Mutating a helical minibinder against a bacterial GIY-YIG domain

A surface that mixes oily and charged groups poses a double problem: a binder must cover the hydrocarbon closely without stranding the charges away from water. The site considered here, on a bacterial GIY-YIG domain-containing protein, is such a surface, with leucines and aromatic rings lying among glutamates and arginines. All structures and binding outcomes below are computed predictions, not measurements.

Target sequence: MEQSPLRLIKRCAEYIPIEDINTIRIGLRGIYVLYDDNEVVYVGMTTGGRGGIRARLKRHRAKKADLWTHCSIFEVWDNIRDEEIVELEGLFRHIYRHDSVANKLNAQRGFKLMKSVTNSDIADW

Starting binder sequence: SRKIILKRLKRAIGELIDEYKKEKDKEKKEELLKKIEEKISEMKFGEILAIIDRLFDFWQKIKKR

This is the structural model for those sequences.
Amino acid sequence: MEQSPLRLIKRCAEYIPIEDINTIRIGLRGIYVLYDDNEVVYVGMTTGGRGGIRARLKRHRAKKADLWTHCSIFEVWDNIRDEEIVELEGLFRHIYRHDSVANKLNAQRGFKLMKSVTNSDIADW
Amino acid sequence: SRKIILKRLKRAIGELIDEYKKEKDKEKKEELLKKIEEKISEMKFGEILAIIDRLFDFWQKIKKR
Repeated sequence: MEQSPLRLIKRCAEYIPIEDINTIRIGLRGIYVLYDDNEVVYVGMTTGGRGGIRARLKRHRAKKADLWTHCSIFEVWDNIRDEEIVELEGLFRHIYRHDSVANKLNAQRGFKLMKSVTNSDIADW
Repeated sequence: SRKIILKRLKRAIGELIDEYKKEKDKEKKEELLKKIEEKISEMKFGEILAIIDRLFDFWQKIKKR
């Protein structure tokens, strides 16, 4: 079975409705992004303990459900260290710092629902 | 096609990062950093994900400044 060519990201799932977060597998390690419609409003991370990404999303839904409508998740490989996940969160926060400007121009609001990253998509890079 | 466009984008970002690492002149390094930031701000999320490994390595280096 071929390994994903990405070193950091094992799988991702994008634009999951807030009502569907129970479909996310428990214990995932990585990064998550919260959206208010097409605008990124929060970037977070977890190292996988106590239910991982799903548990984090459920807490955010319980406390702040009116602030976001969708989420994306980015599972890292098991060999990625916790401190690397923290650094990756920082990179995601840096990348998304301009998202509100892009939303005015509609350039990034047009996230077509990206399917999970596949080996064929990655291999072309 | 999308495949060719994405390959060119990955190459362009990689070349700018490599040039930044080699440059000794402080002002030229800052110009290169601005170009890299501009290219990142133009990228869609799927394009960023495709080069995320290289961006992560570069990100770790620029944080130490």

The binder has 65 residues in three helices, the third making most of the contacts. Each candidate is built from, and compared with, the best design so far, called the incumbent. Mutated residues always belong to the binder, and the residues they touch belong to the target.

The first candidate carries K21F, at a lysine in helix 1 with no steady target contact. It ranks higher and becomes the incumbent. Phe21 makes no steady contact either, so the interface offers no explanation; an effect on the binder's own fold is possible.

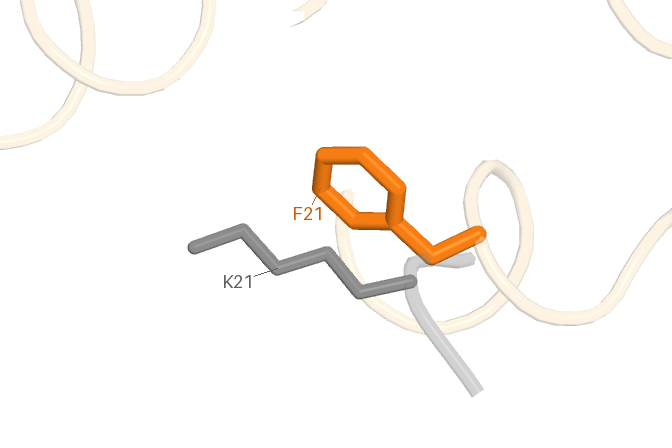
K21F, with no target residue near enough to draw; in all close-ups, old side chains are gray, new ones orange and target residues blue. Throughout, dashed lines are the polar contacts of just the one model drawn; the discussion ignores those that don't recur across predictions.

R2S and K7E also lie in helix 1, where Arg2 grazes target Leu105 and Lys7 rests against Asp124. The ranking is essentially unchanged, and the incumbent stays. The pose shifts and neither new residue holds a contact, suggesting that both original contacts are dispensable.

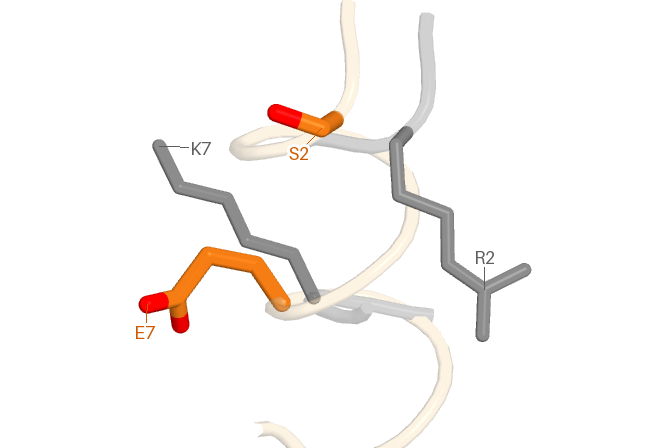
K7E and R2S, with the old binder overlaid on the new pose and no target residue near enough to draw.

Next come R2K, K10E and F56I. Arg2 brushes Leu105, Lys10 lies against Trp125, and Phe56, in helix 3, packs against Leu8, Glu84, Glu87, Leu88 and Leu91. This candidate ranks far lower, and no reliable pose emerges. Losing the broad ring is a plausible cause, although the three mutations cannot be separated.

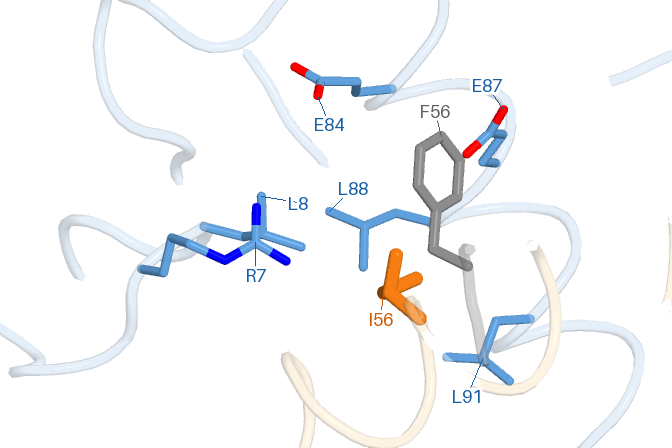
F56I beside target Arg7, Leu8, Glu84, Glu87, Leu88 and Leu91.

E42Q and F45M flank the loop between helices 2 and 3. Glu42 just reaches Ala102, while Phe45 touches Phe74 and Asn106, with a backbone hydrogen bond to the latter. The modelled interface improves greatly, and both mutations are kept. Gln42 has no steady partner, but Met45 settles against Phe74, Phe92, Ile95 and Tyr96. A flexible thioether may fit this aromatic cluster better than a rigid ring, though removing the charge of Glu42 could also contribute.

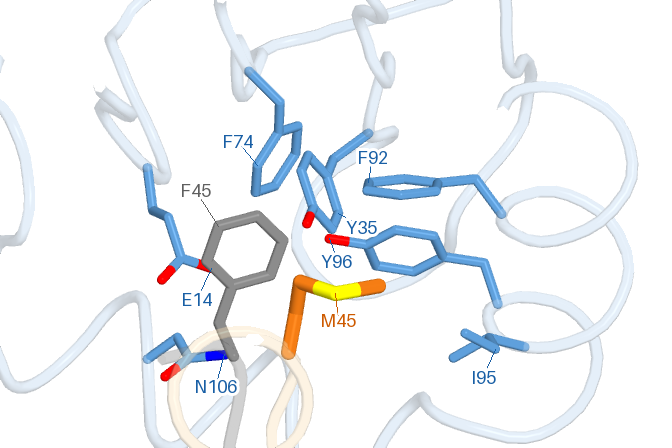
F45M among target residues including Phe74, Phe92, Ile95, Tyr96 and Asn106.

Of the residues changed by L33V, I40L and K61E, only Ile40, in helix 2, has a steady contact, with Ile95. The candidate ranks lower and is dropped. Leu40 only skims Ile95, so the altered branching may loosen the packing, but the other two mutations could act indirectly.

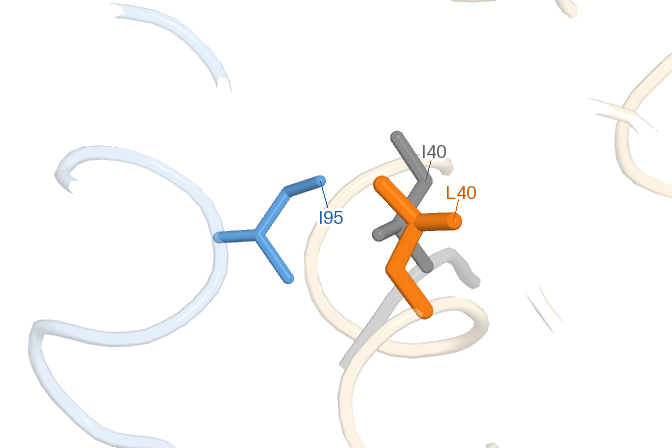
I40L beside target Ile95.

E37N and K44Q replace two charges with amides. Glu37 packs against His94, and Lys44, in the loop, lies along Leu105 and Asn106, near the like charge of Arg109. The modelled interface deteriorates sharply. With no dependable pose to inspect, the cause is unclear.

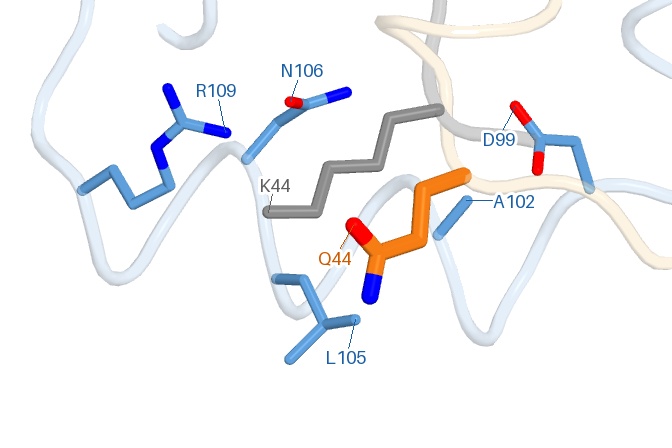
K44Q overlaid on the earlier pose, near target Asp99, Ala102, Leu105, Asn106 and Arg109.

The following candidate combines two reversions, F21K and M45F, with A50K. Phe21 has no steady contact, Met45 occupies the aromatic cluster, and Ala50 touches Asp121 and Ile122. It ranks far lower. Lys21 remains without a partner, Phe45 keeps the aromatic neighbors but misses Ile95, and Lys50 retains only Asp121. This fits a preference for methionine at 45 without isolating it.

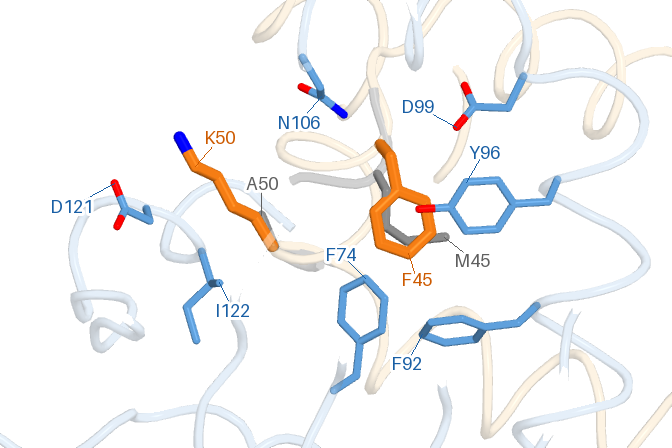
M45F and A50K with target residues including Phe74, Phe92, Tyr96, Asp121 and Ile122.

E37N and K44Q then return with A50E, again altering the residues beside His94, Arg109 and the Asp121–Ile122 pair, respectively. The modelled interface improves, and all three enter the incumbent. Asn37 hydrogen-bonds to His94 and touches His98, while Gln44 stays against Leu105 and hydrogen-bonds to Arg109, plausibly relieving a repulsion. Since the two amides alone ranked far lower, Glu50 makes the difference in this background, although its faint contact with Leu6 does not explain how.

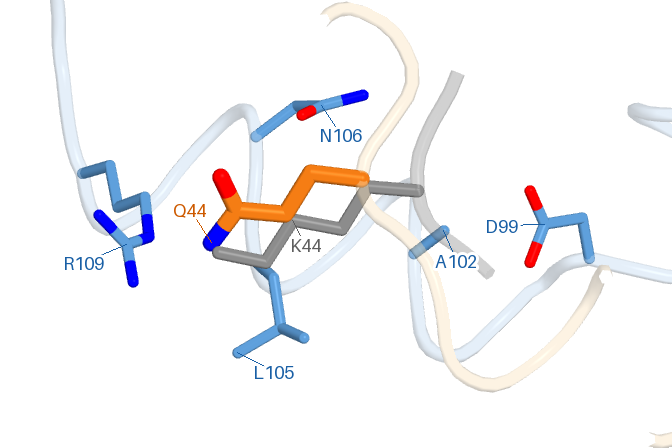
K44Q with target Asp99, Ala102, Leu105, Asn106 and Arg109.

E50F is tested alone, replacing the glutamate that grazes Leu6. The ranking falls steeply, and the model finds no convincing placement. The ring may be too bulky, or the negative charge may matter in a way that direct contacts do not reveal.

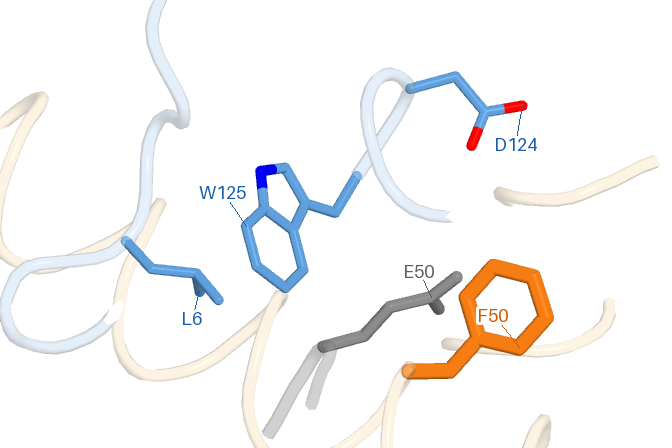
E50F overlaid on the earlier pose, near target Leu6, Asp124 and Trp125.

D53S shortens a helix 3 residue that packs against Leu6 and Arg7 and hydrogen-bonds to the backbone of Arg7 and Leu8. The modelled interface deteriorates severely, leaving no trustworthy pose. Serine probably lacks the reach and charge with which aspartate engages both backbone groups.

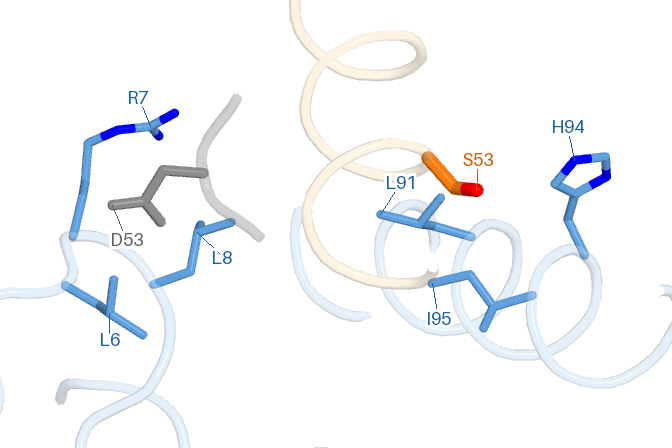
D53S overlaid on the earlier pose, with target residues including Leu6, Arg7 and Leu8.

D53E, F56L and D57F together alter that backbone-binding aspartate, the ring against Leu88 and Leu91, and the salt bridge from Asp57 to Arg7. The result ranks far lower and has no settled pose. Three neighboring interactions are disturbed at once, so no single mutation can be blamed.

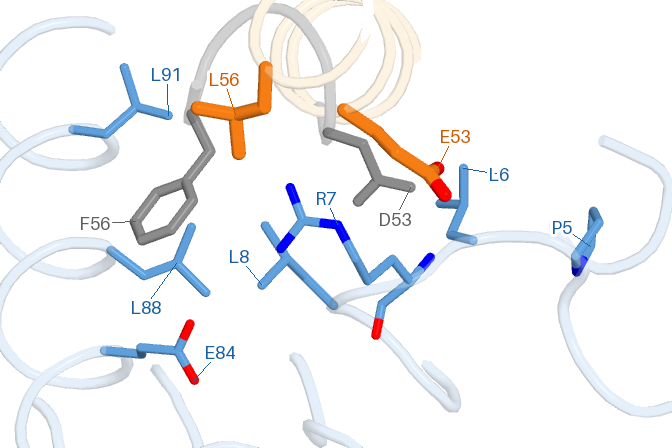
F56L and D53E overlaid on the earlier pose, with target residues including Arg7, Leu8, Leu88 and Leu91.

L49V, I52V and L55Y reshape the hydrophobic face of helix 3. Leu49 packs against Cys12 and Phe74, Ile52 meets Phe92, and Leu55 brushes Leu91. The modelled interface deteriorates greatly. In a shifted pose, Val49 adds Ile9 and Tyr55 rests on Leu91 and Ile95, while Val52 only skims Leu8, Ile9, Leu88, Leu91 and Phe92. A longer list of neighbors apparently does not ensure a closer fit.

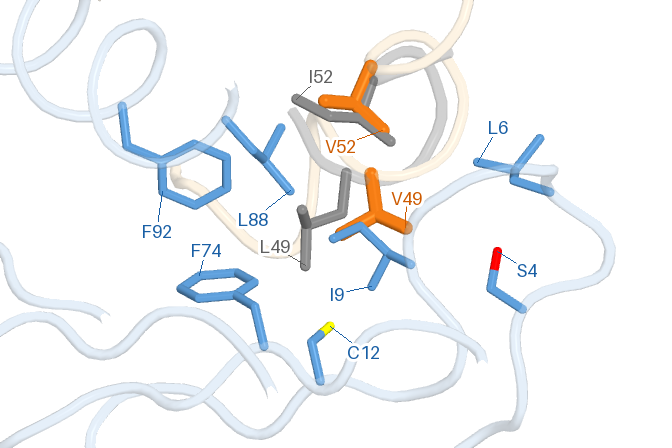
L49V and I52V, with the old binder overlaid on the new pose, near target residues including Ile9, Cys12, Phe74 and Phe92.

With L49F and D57A, the leucine against Cys12 and Phe74 grows, and the aspartate paired with Arg7 loses its carboxylate. This candidate ranks far lower, and its placement is uncertain. Crowding, loss of the salt bridge, or both could be responsible.

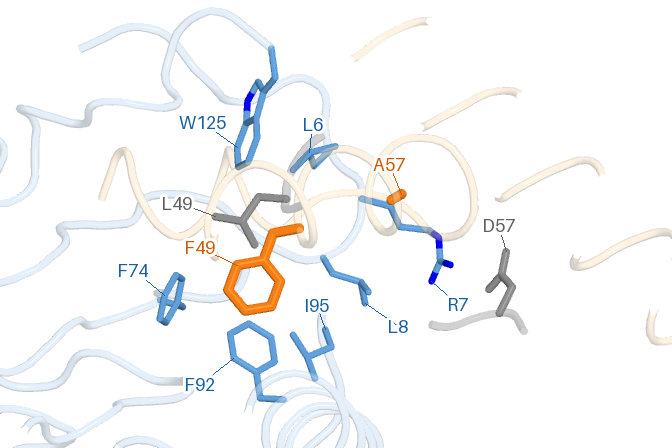
L49F and D57A overlaid on the earlier pose, with target residues including Arg7, Phe74 and Phe92.

M43F changes a loop residue in slight contact with Ala102. The ranking drops sharply, with no credible pose. So light a contact hardly accounts for this; methionine may help to shape the binder's loop.

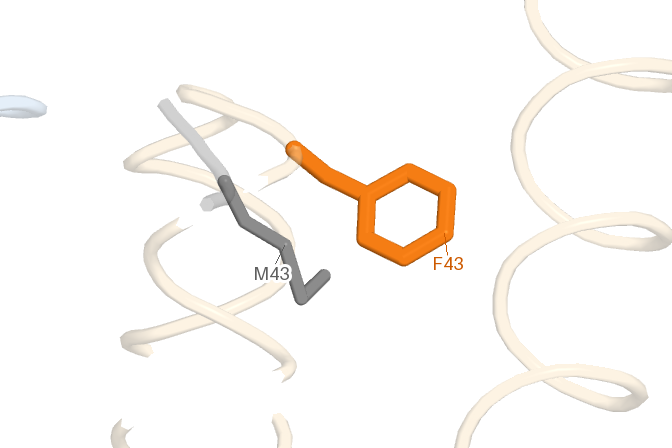
M43F overlaid on the earlier pose, with no target residue near enough to draw.

F56Q alone replaces the ring that spans Leu8, Glu84, Glu87, Leu88 and Leu91. The modelled interface deteriorates markedly. Gln56 keeps Leu8, Glu87 and Leu88 but loses the others, the pose shifts, and binder Asp57 parts from Arg7. Together with the isoleucine and leucine candidates, this suggests that the position needs a broad aromatic surface, which may also hold neighboring interactions in register.

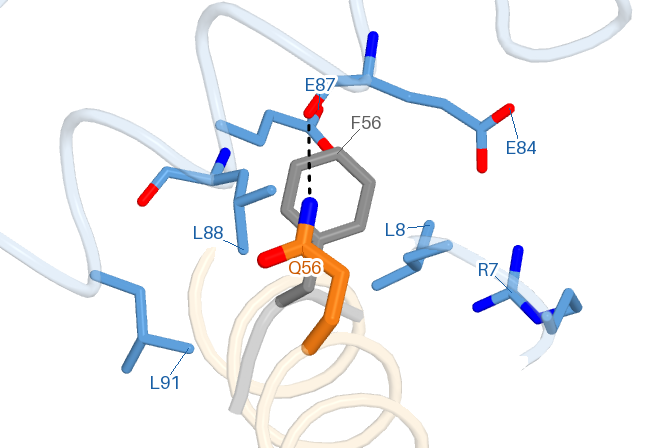
F56Q beside target Arg7, Leu8, Glu84, Glu87, Leu88 and Leu91.

D57E lengthens the partner of Arg7, and Q60D replaces a glutamine hydrogen-bonded to Glu87. The pair ranks far lower and yields no reliable pose. Asp60 would plausibly repel Glu87, and Glu57 may distort the salt bridge despite preserving its charge.

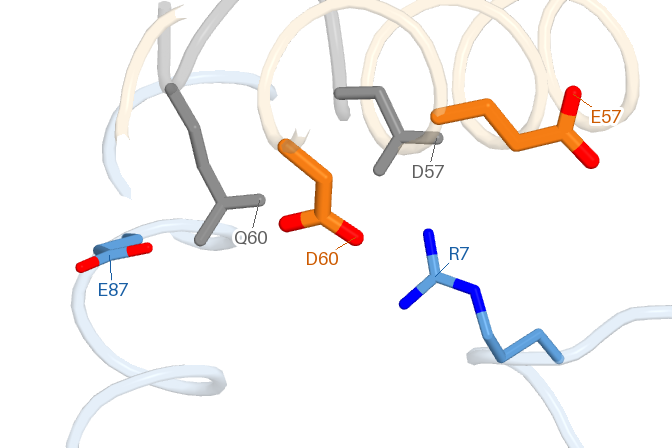
D57E and Q60D overlaid on the earlier pose, with target Arg7 and Glu87.

R65Q neutralizes the side chain at the binder's C-terminus, which grazes Glu87. The candidate ranks higher and becomes the incumbent. Gln65 has no steady contact. Elsewhere, binder Gln44 gains packing against Val101, while Leu49 loses Cys12 and Ile52 loses Phe92. These exchanges give no clear reason for the gain.

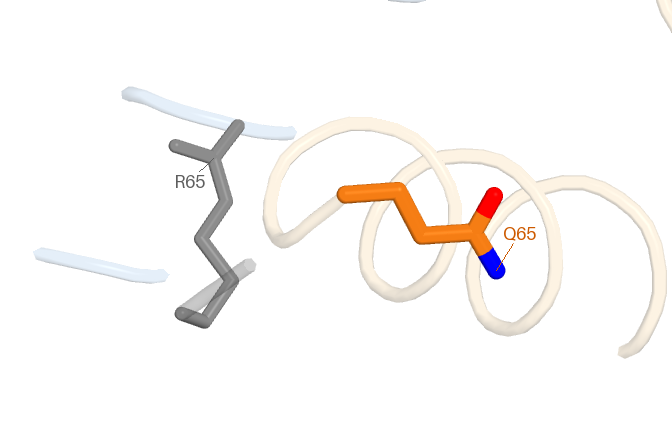
R65Q, with the old binder overlaid on the new pose and no target residue near enough to draw.

Another candidate joins I13R, Q42N and W59Y. Ile13 has no steady contact and Gln42 brushes Val101, whereas Trp59 hydrogen-bonds to the Glu87 backbone and packs against Gly90, Leu91 and His94. The modelled interface deteriorates greatly, and no pose is well supported. Tyrosine may fail to reproduce the indole's packing and hydrogen bond, though Arg13 could equally disturb the binder's fold.

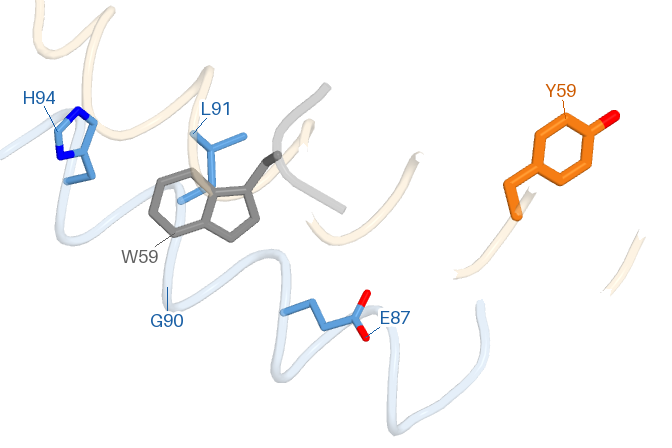
W59Y overlaid on the earlier pose, with target Glu87, Gly90, Leu91 and His94.

The best design overall is therefore the R65Q candidate, carrying K21F, E37N, E42Q, K44Q, F45M, A50E and R65Q. It ranks far higher than the start, and its interface is predicted with confidence.

Final binder sequence: SRKIILKRLKRAIGELIDEYFKEKDKEKKEELLKKINEKISQMQMGEILEIIDRLFDFWQKIKKQ

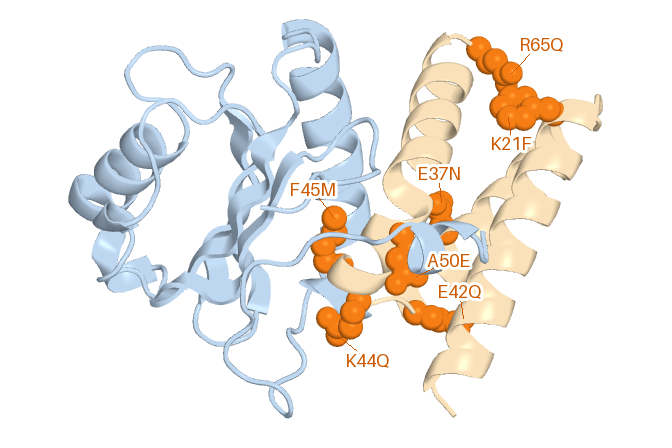
The final complex, with the target pale blue, the binder pale orange and side chains that differ from the start as orange spheres.

The predictions favor a binder whose third helix lays closely fitted hydrophobic side chains along the target: Met45 in the Phe74, Phe92 and Tyr96 cluster, Ile48 against Ile95, Leu49 against Phe74, Phe56 across Leu8, Leu88 and Leu91, and Trp59 over Gly90 and His94. Beside these, they favor Asp53 on the Arg7–Leu8 backbone, Asp57 paired with Arg7, and a neutral Gln60 at Glu87. Binder Ser41, Met43 and Gln44 add hydrogen bonds to the backbone of Val101 and Ala102, and Asn37 adds one to His94, with the amides at 37 and 44 favored when Glu50 accompanies them.

The clearest changes to avoid, each tested alone, are phenylalanine at binder position 43 or 50, serine at 53 and glutamine at 56. Replacements at 49, 52, 57, 59 and 60 are disfavored only in combination, so their individual predicted costs remain uncertain. Positions with no steady target contact also merit attention, since Phe21 and Gln65 each raise the ranking without one.